Side-chain replacements in a minibinder against a single-stranded DNA-binding protein

The target was the single-stranded DNA-binding protein of a Saprospiraceae bacterium, possibly just one domain of it. Its site was a largely hydrophobic stretch of β-strands, bordered by a helix and a loop near the C-terminus.

Target sequence: MVSFKNKVQLIGYIGQEVQLRKLNNGTSVATISLATNNSYKKANGEVVKTTDWHTLIAWGRTAELFHELTGKGKQVAICGQLRYNTYNDKNGKPQRTTQIFVQEFLVLSPADKHSSK

Starting minibinder, 92 residues: SLDARRARRVLRRIARILRRYPDISAAELERRGERAIAAAGLSPFGQRHVRMTLRFAPEILPGPPVDIPYVSDGEVLPVRVDDDGADDDDHH

This is the structural model for those sequences.
């Protein structure tokens, strides 16, 4: 269970093909783009719809399963932790990213052929 | 696995509730879901699967069959939920 102090839960759609790579020590890492659709009502009654894009990171066997079980257009629910990373770009300039480290996920899309038991 | 079978049974019950009560409030659905979880004998892993599925159940469970694999700590609990009486475990 994700700690109450840093818990993120999102339900959304995979926006791009899941990128799976292996590190030098053999650990798999998956990078996932997830879209969440939201709406809210303005004071004047107008409904506004927005899409937010999130970067998800998964490690190890979870990364491999995410790559194996999902793909572009699939709906997932995830639970994980919010993380901030800083890196220097090729010009030496610091850049900051916000990522969600996936601890658990659930696939919500219609059944593919014969994978159930 | 016993957890997968129990989770399927709970989620099929939730699907039937959603079909019978299409206007059910989110609060009432959650209340009924928690009762079903409490009665089901699921492991903590299975309970997390069902709880996550409940948050979006109205959007997917009344429809065509779905596979809803749940993954945590590198383990998967594969659950398939269909909408039918063709699976007889509810009639025995």
């Amino acid at each position: 269970m994700v700690s109450f102090k840093n818990k993120v839960q999102l339900i959304g759609y995979i926006g791009q093909e899941v990128q799976l790579r292996k590190l030098n020590n053999g650990t798999s890492v998956a990078t996932i783009s997830l879209a969440t659709n939201n709406s809210y009502k303005k004071a004047n009654g107008e409904v506004v719809k927005t899409t937010d894009w999130h970067t998800l990171i998964a490690w190890g066997r979870t990364a491999e399963l995410f790559h194996e079980l999902t793909g572009k257009g699939k709906q997932v629910a995830i639970c994980g932790q919010l993380r901030y990373n800083t890196y220097n770009d090729k010009n030496g300039k610091p850049q900051r990213t916000t990522q969600i480290f996936v601890q658990e996920f659930l696939v919500l899309s219609p059944a593919d052929k014969h994978s159930s038991k | 696995s016993l957890d997968a079978r129990r989770a399927r049974r709970v989620l099929r019950r939730i699907a039937r509730i959603l079909r019978r009560y299409p206007d059910i409030s989110a609060a009432e659905l959650e209340r009924r879901g928690e009762r079903a979880i409490a009665a089901a004998g699921l492991s903590p892993f299975g309970q997390r699967h069902v709880r996550m599925t409940l948050r979006f159940a109205p959007e997917i469970l009344p429809g065509p069959p779905v596979d809803i694999p749940y993954v945590s700590d590198g383990e998967v609990l594969p659950v398939r939920v269909d909408d039918d009486g063709a699976d007889d475990d509810d009639h025995h």

In the starting model, the binder's first strand paired with a target strand, with backbone hydrogen bonds from binder P69 to target V107 and from binder V71 to target F105. The binder's third helix laid M52, F56 and I60 across a surface that included target I11, A77, I78, L106 and L108. All structures here, and all gains, losses and neutral effects, were computational estimates rather than measurements.

1. If I had to sum up the prediction for E30R in a word, it would be neutral. E30, in the binder's second helix, had no persistent contact with the target, which may be why reversing its charge mattered little. The variant could not be placed reliably on the target, so that reading stayed tentative. The starting design was kept.

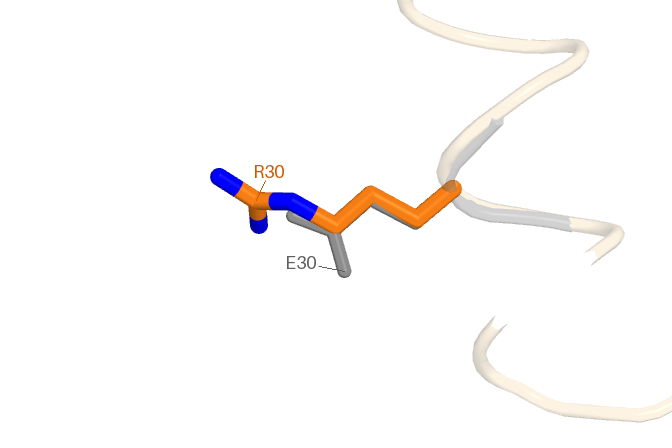
E30R laid onto the earlier pose, with the old side chain gray and the new one orange; target residues, otherwise blue, are too distant to be drawn. Dashes in these pictures mark polar contacts in a single prediction; some don't hold up in repeat predictions, and the text doesn't count them.

2. Flag on E75R: a predicted affinity gain. In the binder's second strand, E75 had made no lasting target contact, and the arginine only grazed target L65. A hydrogen bond from the backbone of binder G74 to target T62 disappeared. These contacts did not explain the gain. E75R was carried forward in the best design so far.

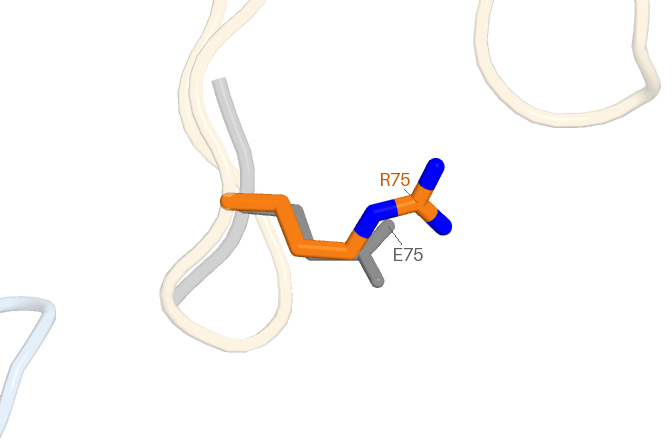
E75R, with no target residue near enough to be drawn.

3. Following R75K, the complex was predicted to be about equally stable. Lysine kept the positive charge and brushed target L65 much as arginine had. A salt bridge between binder R48 and target E104 was lost at no evident cost. Either basic side chain seemed acceptable here, and R75 stayed.

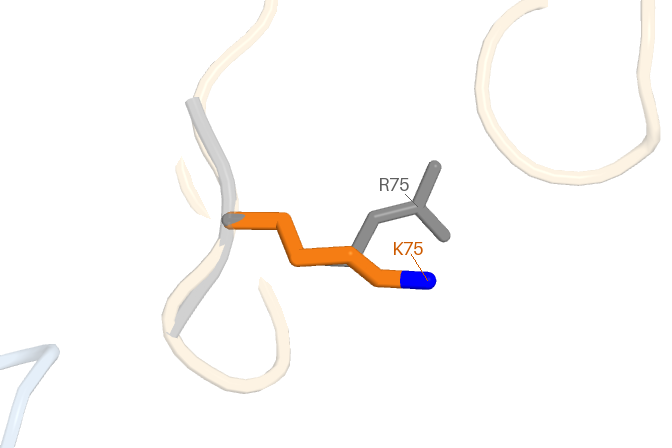
R75K, with no target residue within drawing range.

4. When V71D was made in this binder, predicted binding went down sharply. V71, in the first strand, had rested against target L65 and F105 while its backbone hydrogen-bonded to that of F105. The aspartate variant had no dependable bound arrangement. A carboxylate is costly to bury among nonpolar groups, and aspartate is a poor strand former, so either could have contributed. The replacement was dropped.

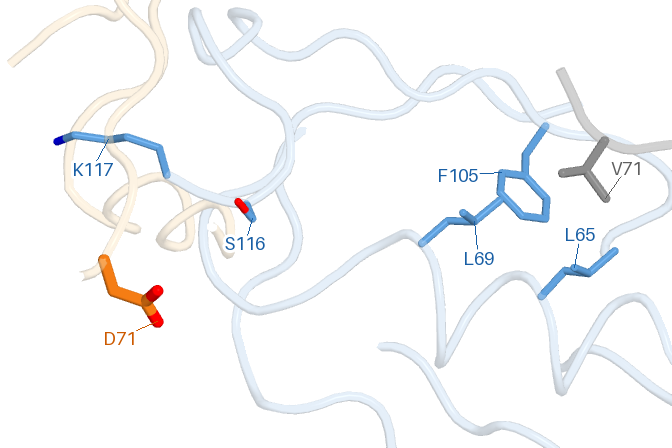
V71D laid onto the earlier pose, with target L65, L69 and F105.

5. As a result of V71A, computed affinity decreased greatly. Again the model could not settle on a placement for the binder. Alanine brought no charge, so charge alone could not account for the sensitivity of this position. Its methyl group was probably too small to fill the space against target L65 and F105, and it favors strands less than valine does. V71 was retained.

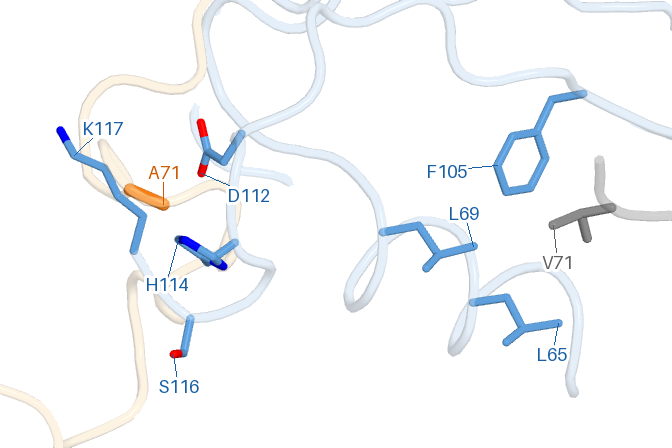
V71A superimposed on the earlier pose, with target residues including L65, L69 and F105.

6. Summed up briefly, the prediction for Y70H was far better. Histidine preserved what tyrosine had done in the first strand, hydrogen-bonding to target E104 and lying against target E104 and L106. The differences were elsewhere: binder D73 gained a backbone hydrogen bond with target Q103, and binder P69 gained packing against target L69. Binder M52 and F56 lost contact with target A77, and binder R55 lost a hydrogen bond to target Q9. The smaller ring may have let the strands pair over a longer stretch, though the local contacts did not explain so large a gain. The best design so far became E75R+Y70H.

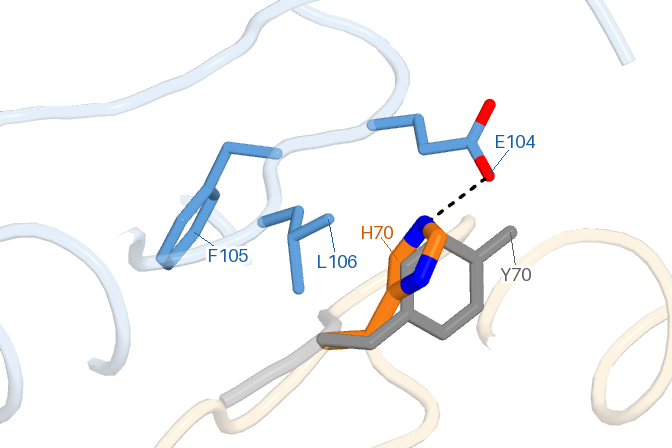
Y70H beside target E104, F105 and L106.

7. Flag on P69V: a large predicted affinity gain. Valine kept the backbone hydrogen bond to target V107 but gave up proline's contact with target L69. The binder shifted, bringing its M52 against target I78, C79 and E104, while binder H70 stopped packing against E104 and binder D73 lost its backbone bond to target Q103. Proline lacks an amide hydrogen and fits regular strands poorly, whereas valine favors them, so a more regular first strand and a reseated helix were plausible causes. The best design so far became E75R+Y70H+P69V.

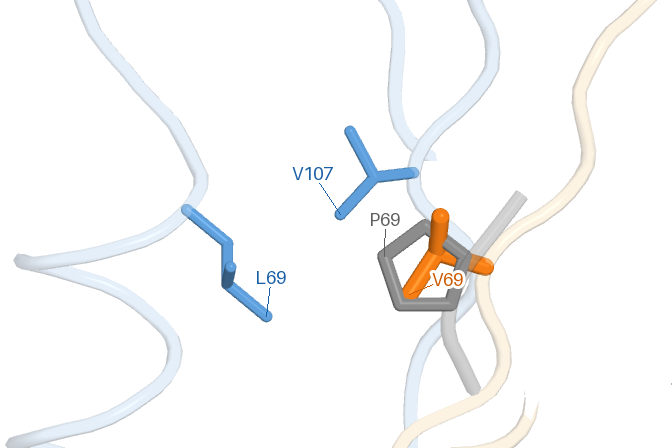
P69V in the binder, beside target L69 and V107.

8. Following S72Y, the modelled complex was about as stable as before. Serine, in the first strand, had both touched target E104 and hydrogen-bonded to it. Tyrosine kept the contact without the bond. Either that bond was worth little or the ring made up for it. S72 stayed.

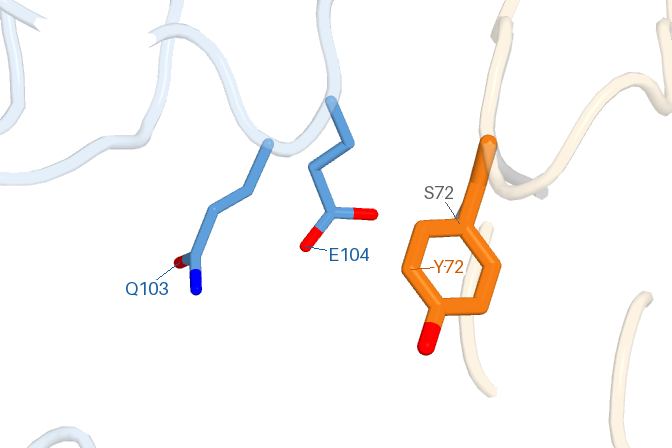
S72Y with target Q103 and E104.

9. With H70N in this binder, predicted binding went down. Asparagine still lay against target L106 but lacked the hydrogen bond to target E104 that both histidine and tyrosine had made, perhaps because it was too short. The third helix also adjusted: binder T53, R55 and F56 gained contacts with target L106, Q9 and C79, respectively, while binder M52 lost target I78 and binder F56 lost target L10. The new contacts apparently did not compensate, and H70 was kept.

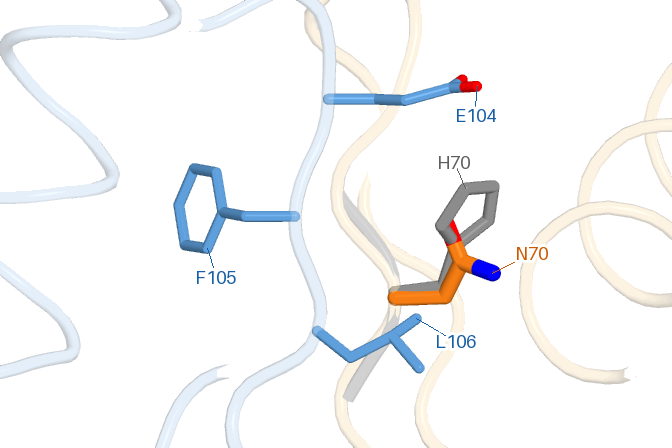
H70N beside target E104, F105 and L106.

10. As a result of V71K, expected affinity fell steeply. Lysine reached target L65, L69 and F105, but the backbone hydrogen bond to F105 was gone, and neighboring binder S72 let go of target E104. In the helix, binder F56 traded target L10 for I78, and binder R55 met target C79. Side-chain contact alone seemed insufficient when it came with a charge on a nonpolar patch and disrupted strand pairing. Valine remained.

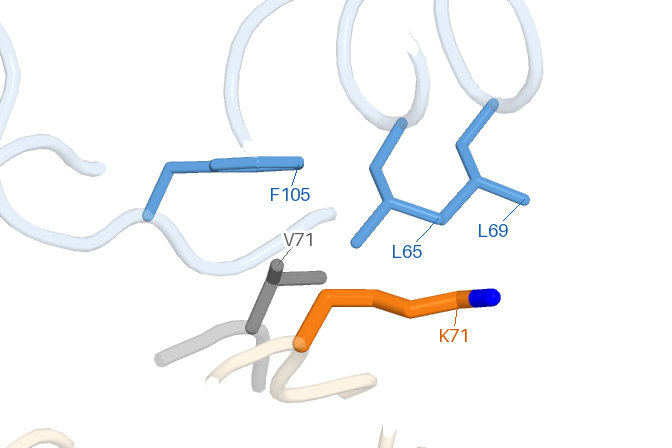
V71K with target L65, L69 and F105.

11. In a word, the prediction for V66G was worse. V66, early in the first strand, had only skimmed target L108, S109 and A111, and glycine was similarly slight in its contact with target S109, P110 and A111. Binder E59 lost its packing against target I11, as did binder D67 against target A111. Glycine's flexibility may have loosened the strand, and the replacement was discarded.

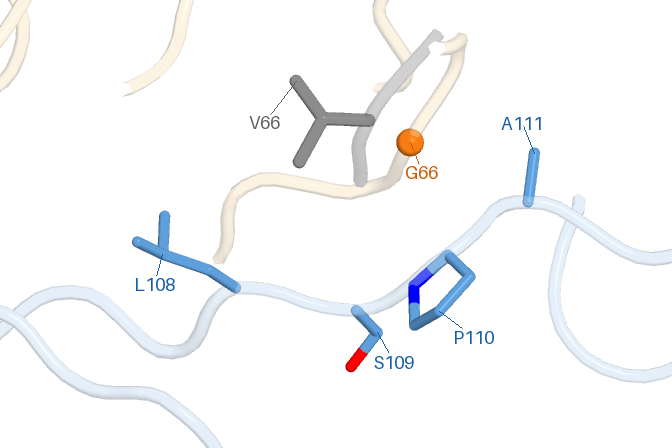
V66G near target L108, S109, P110 and A111.

12. Flag on V66I: no real change in predicted affinity. Isoleucine turned valine's glancing contact with target L108 into proper packing, without benefit. Together with the previous step, this suggested that a β-branched residue supporting the strand mattered more here than added contact. V66 stayed.

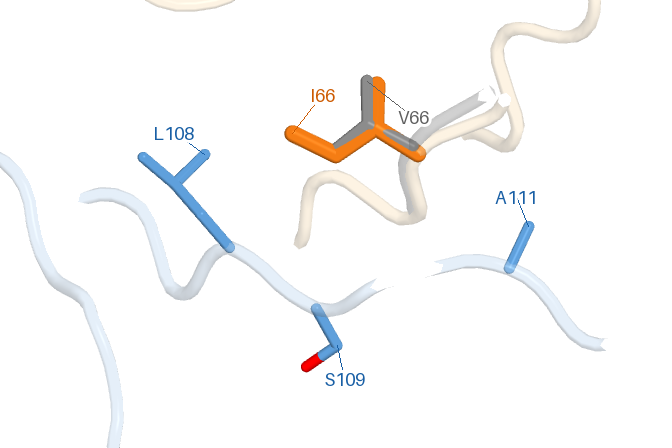
V66I near target L108, S109 and A111.

13. Following R55T, the computed stability of the complex was about the same. R55, in the third helix, had leaned on target Q9 while sitting close to the like charge of target K7. Threonine removed that charge but scarcely reached Q9, and binder M52 lost contact with target C79. Relief of repulsion and loss of packing may have cancelled. R55 was kept.

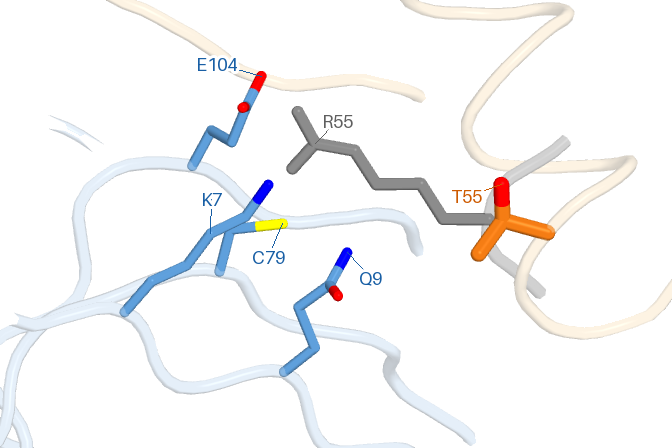
R55T with target K7, Q9, C79 and E104.

14. When R80K was made, predicted binding stayed put. From the second strand, arginine had contacted target A111 and hydrogen-bonded to target S115, whereas lysine held no consistent contact. These interactions near the target's C-terminus therefore appeared to contribute little. The replacement was not carried forward.

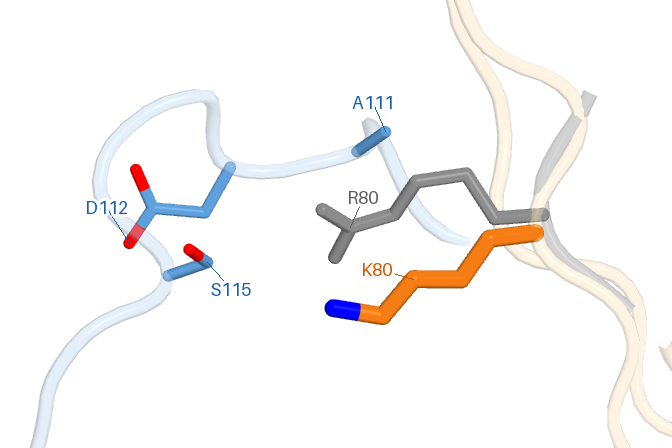
R80K with target A111, D112 and S115.

15. As a result of F56E, predicted affinity dropped heavily. The phenylalanine ring had extended from the third helix over target Q9, L10, I11 and A77, and the glutamate variant gave no trustworthy bound structure. The likely cause was the exchange of a broad hydrophobic contact for a charge on a mostly nonpolar surface. F56 was retained.

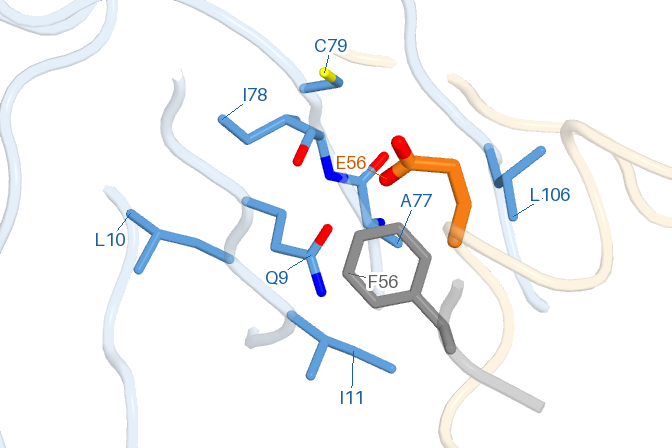
F56E laid onto the earlier pose, with target residues including Q9, L10, I11 and A77.

16. My one word for the computed effect of D67N would be neutral. Like aspartate, asparagine at this first-strand position paired its backbone with target S109 and lay against target A111. It added a hydrogen bond to the backbone of target P110, and binder R80 gained one to the backbone of target D112. Such bonds to a loop may do little more than replace bonds to water. D67 stayed.

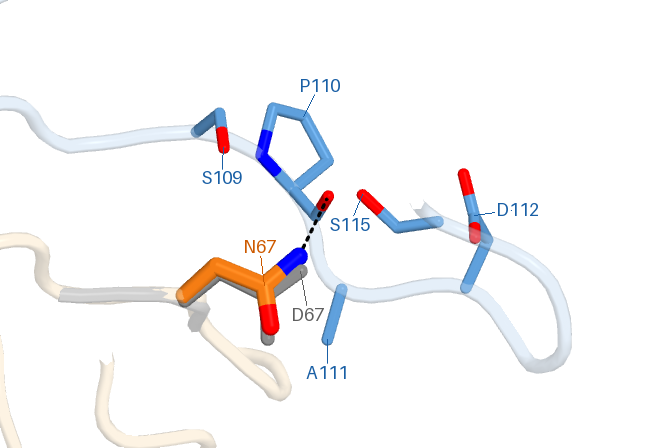
D67N with target S109, P110, A111, D112 and S115.

The best design overall was E75R+Y70H+P69V, reached at step 7. It was predicted to bind far better than the starting design, and its interface was modelled with confidence.

Final sequence: SLDARRARRVLRRIARILRRYPDISAAELERRGERAIAAAGLSPFGQRHVRMTLRFAPEILPGPPVDIVHVSDGRVLPVRVDDDGADDDDHH

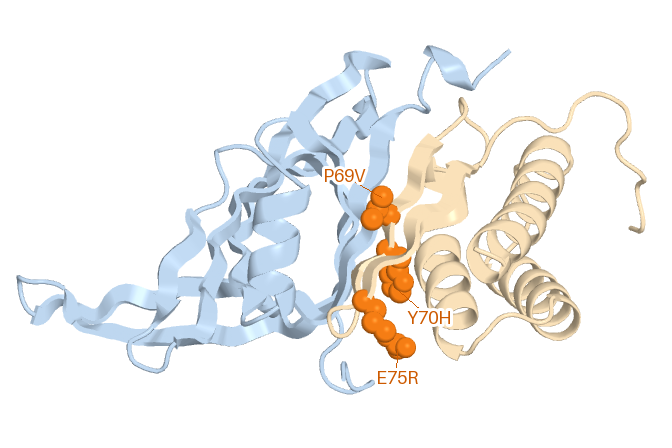
The whole final complex, with the target pale blue, the binder pale orange and the side chains from E75R+Y70H+P69V as orange spheres.

For this target, the predictions favored a binder strand whose backbone paired with target F105, V107 and S109, through binder positions 71, 69 and 67. Along that strand they preferred valine to proline at 69, and valine or isoleucine to glycine at 66. Position 71 did best with valine, compact and hydrophobic against target L65 and F105. Position 70 did best with histidine, which was smaller than tyrosine yet still hydrogen-bonded to target E104.

They also favored a helix covering the adjacent nonpolar surface, with a large hydrophobic side chain, binder F56, over target L10, I11 and A77. Binder M52 and I60 in the helix and I68 in the strand added hydrophobic packing, although none was varied. At binder position 75, a basic residue was preferred to glutamate, for reasons the contacts left unclear.

The things to avoid, according to the predictions, were a charged or very small residue at binder position 71, an acidic one at 56, glycine at 66 and asparagine at 70. The replacements tried at binder positions 55, 67, 72 and 80 altered polar contacts but left predicted binding about where it was.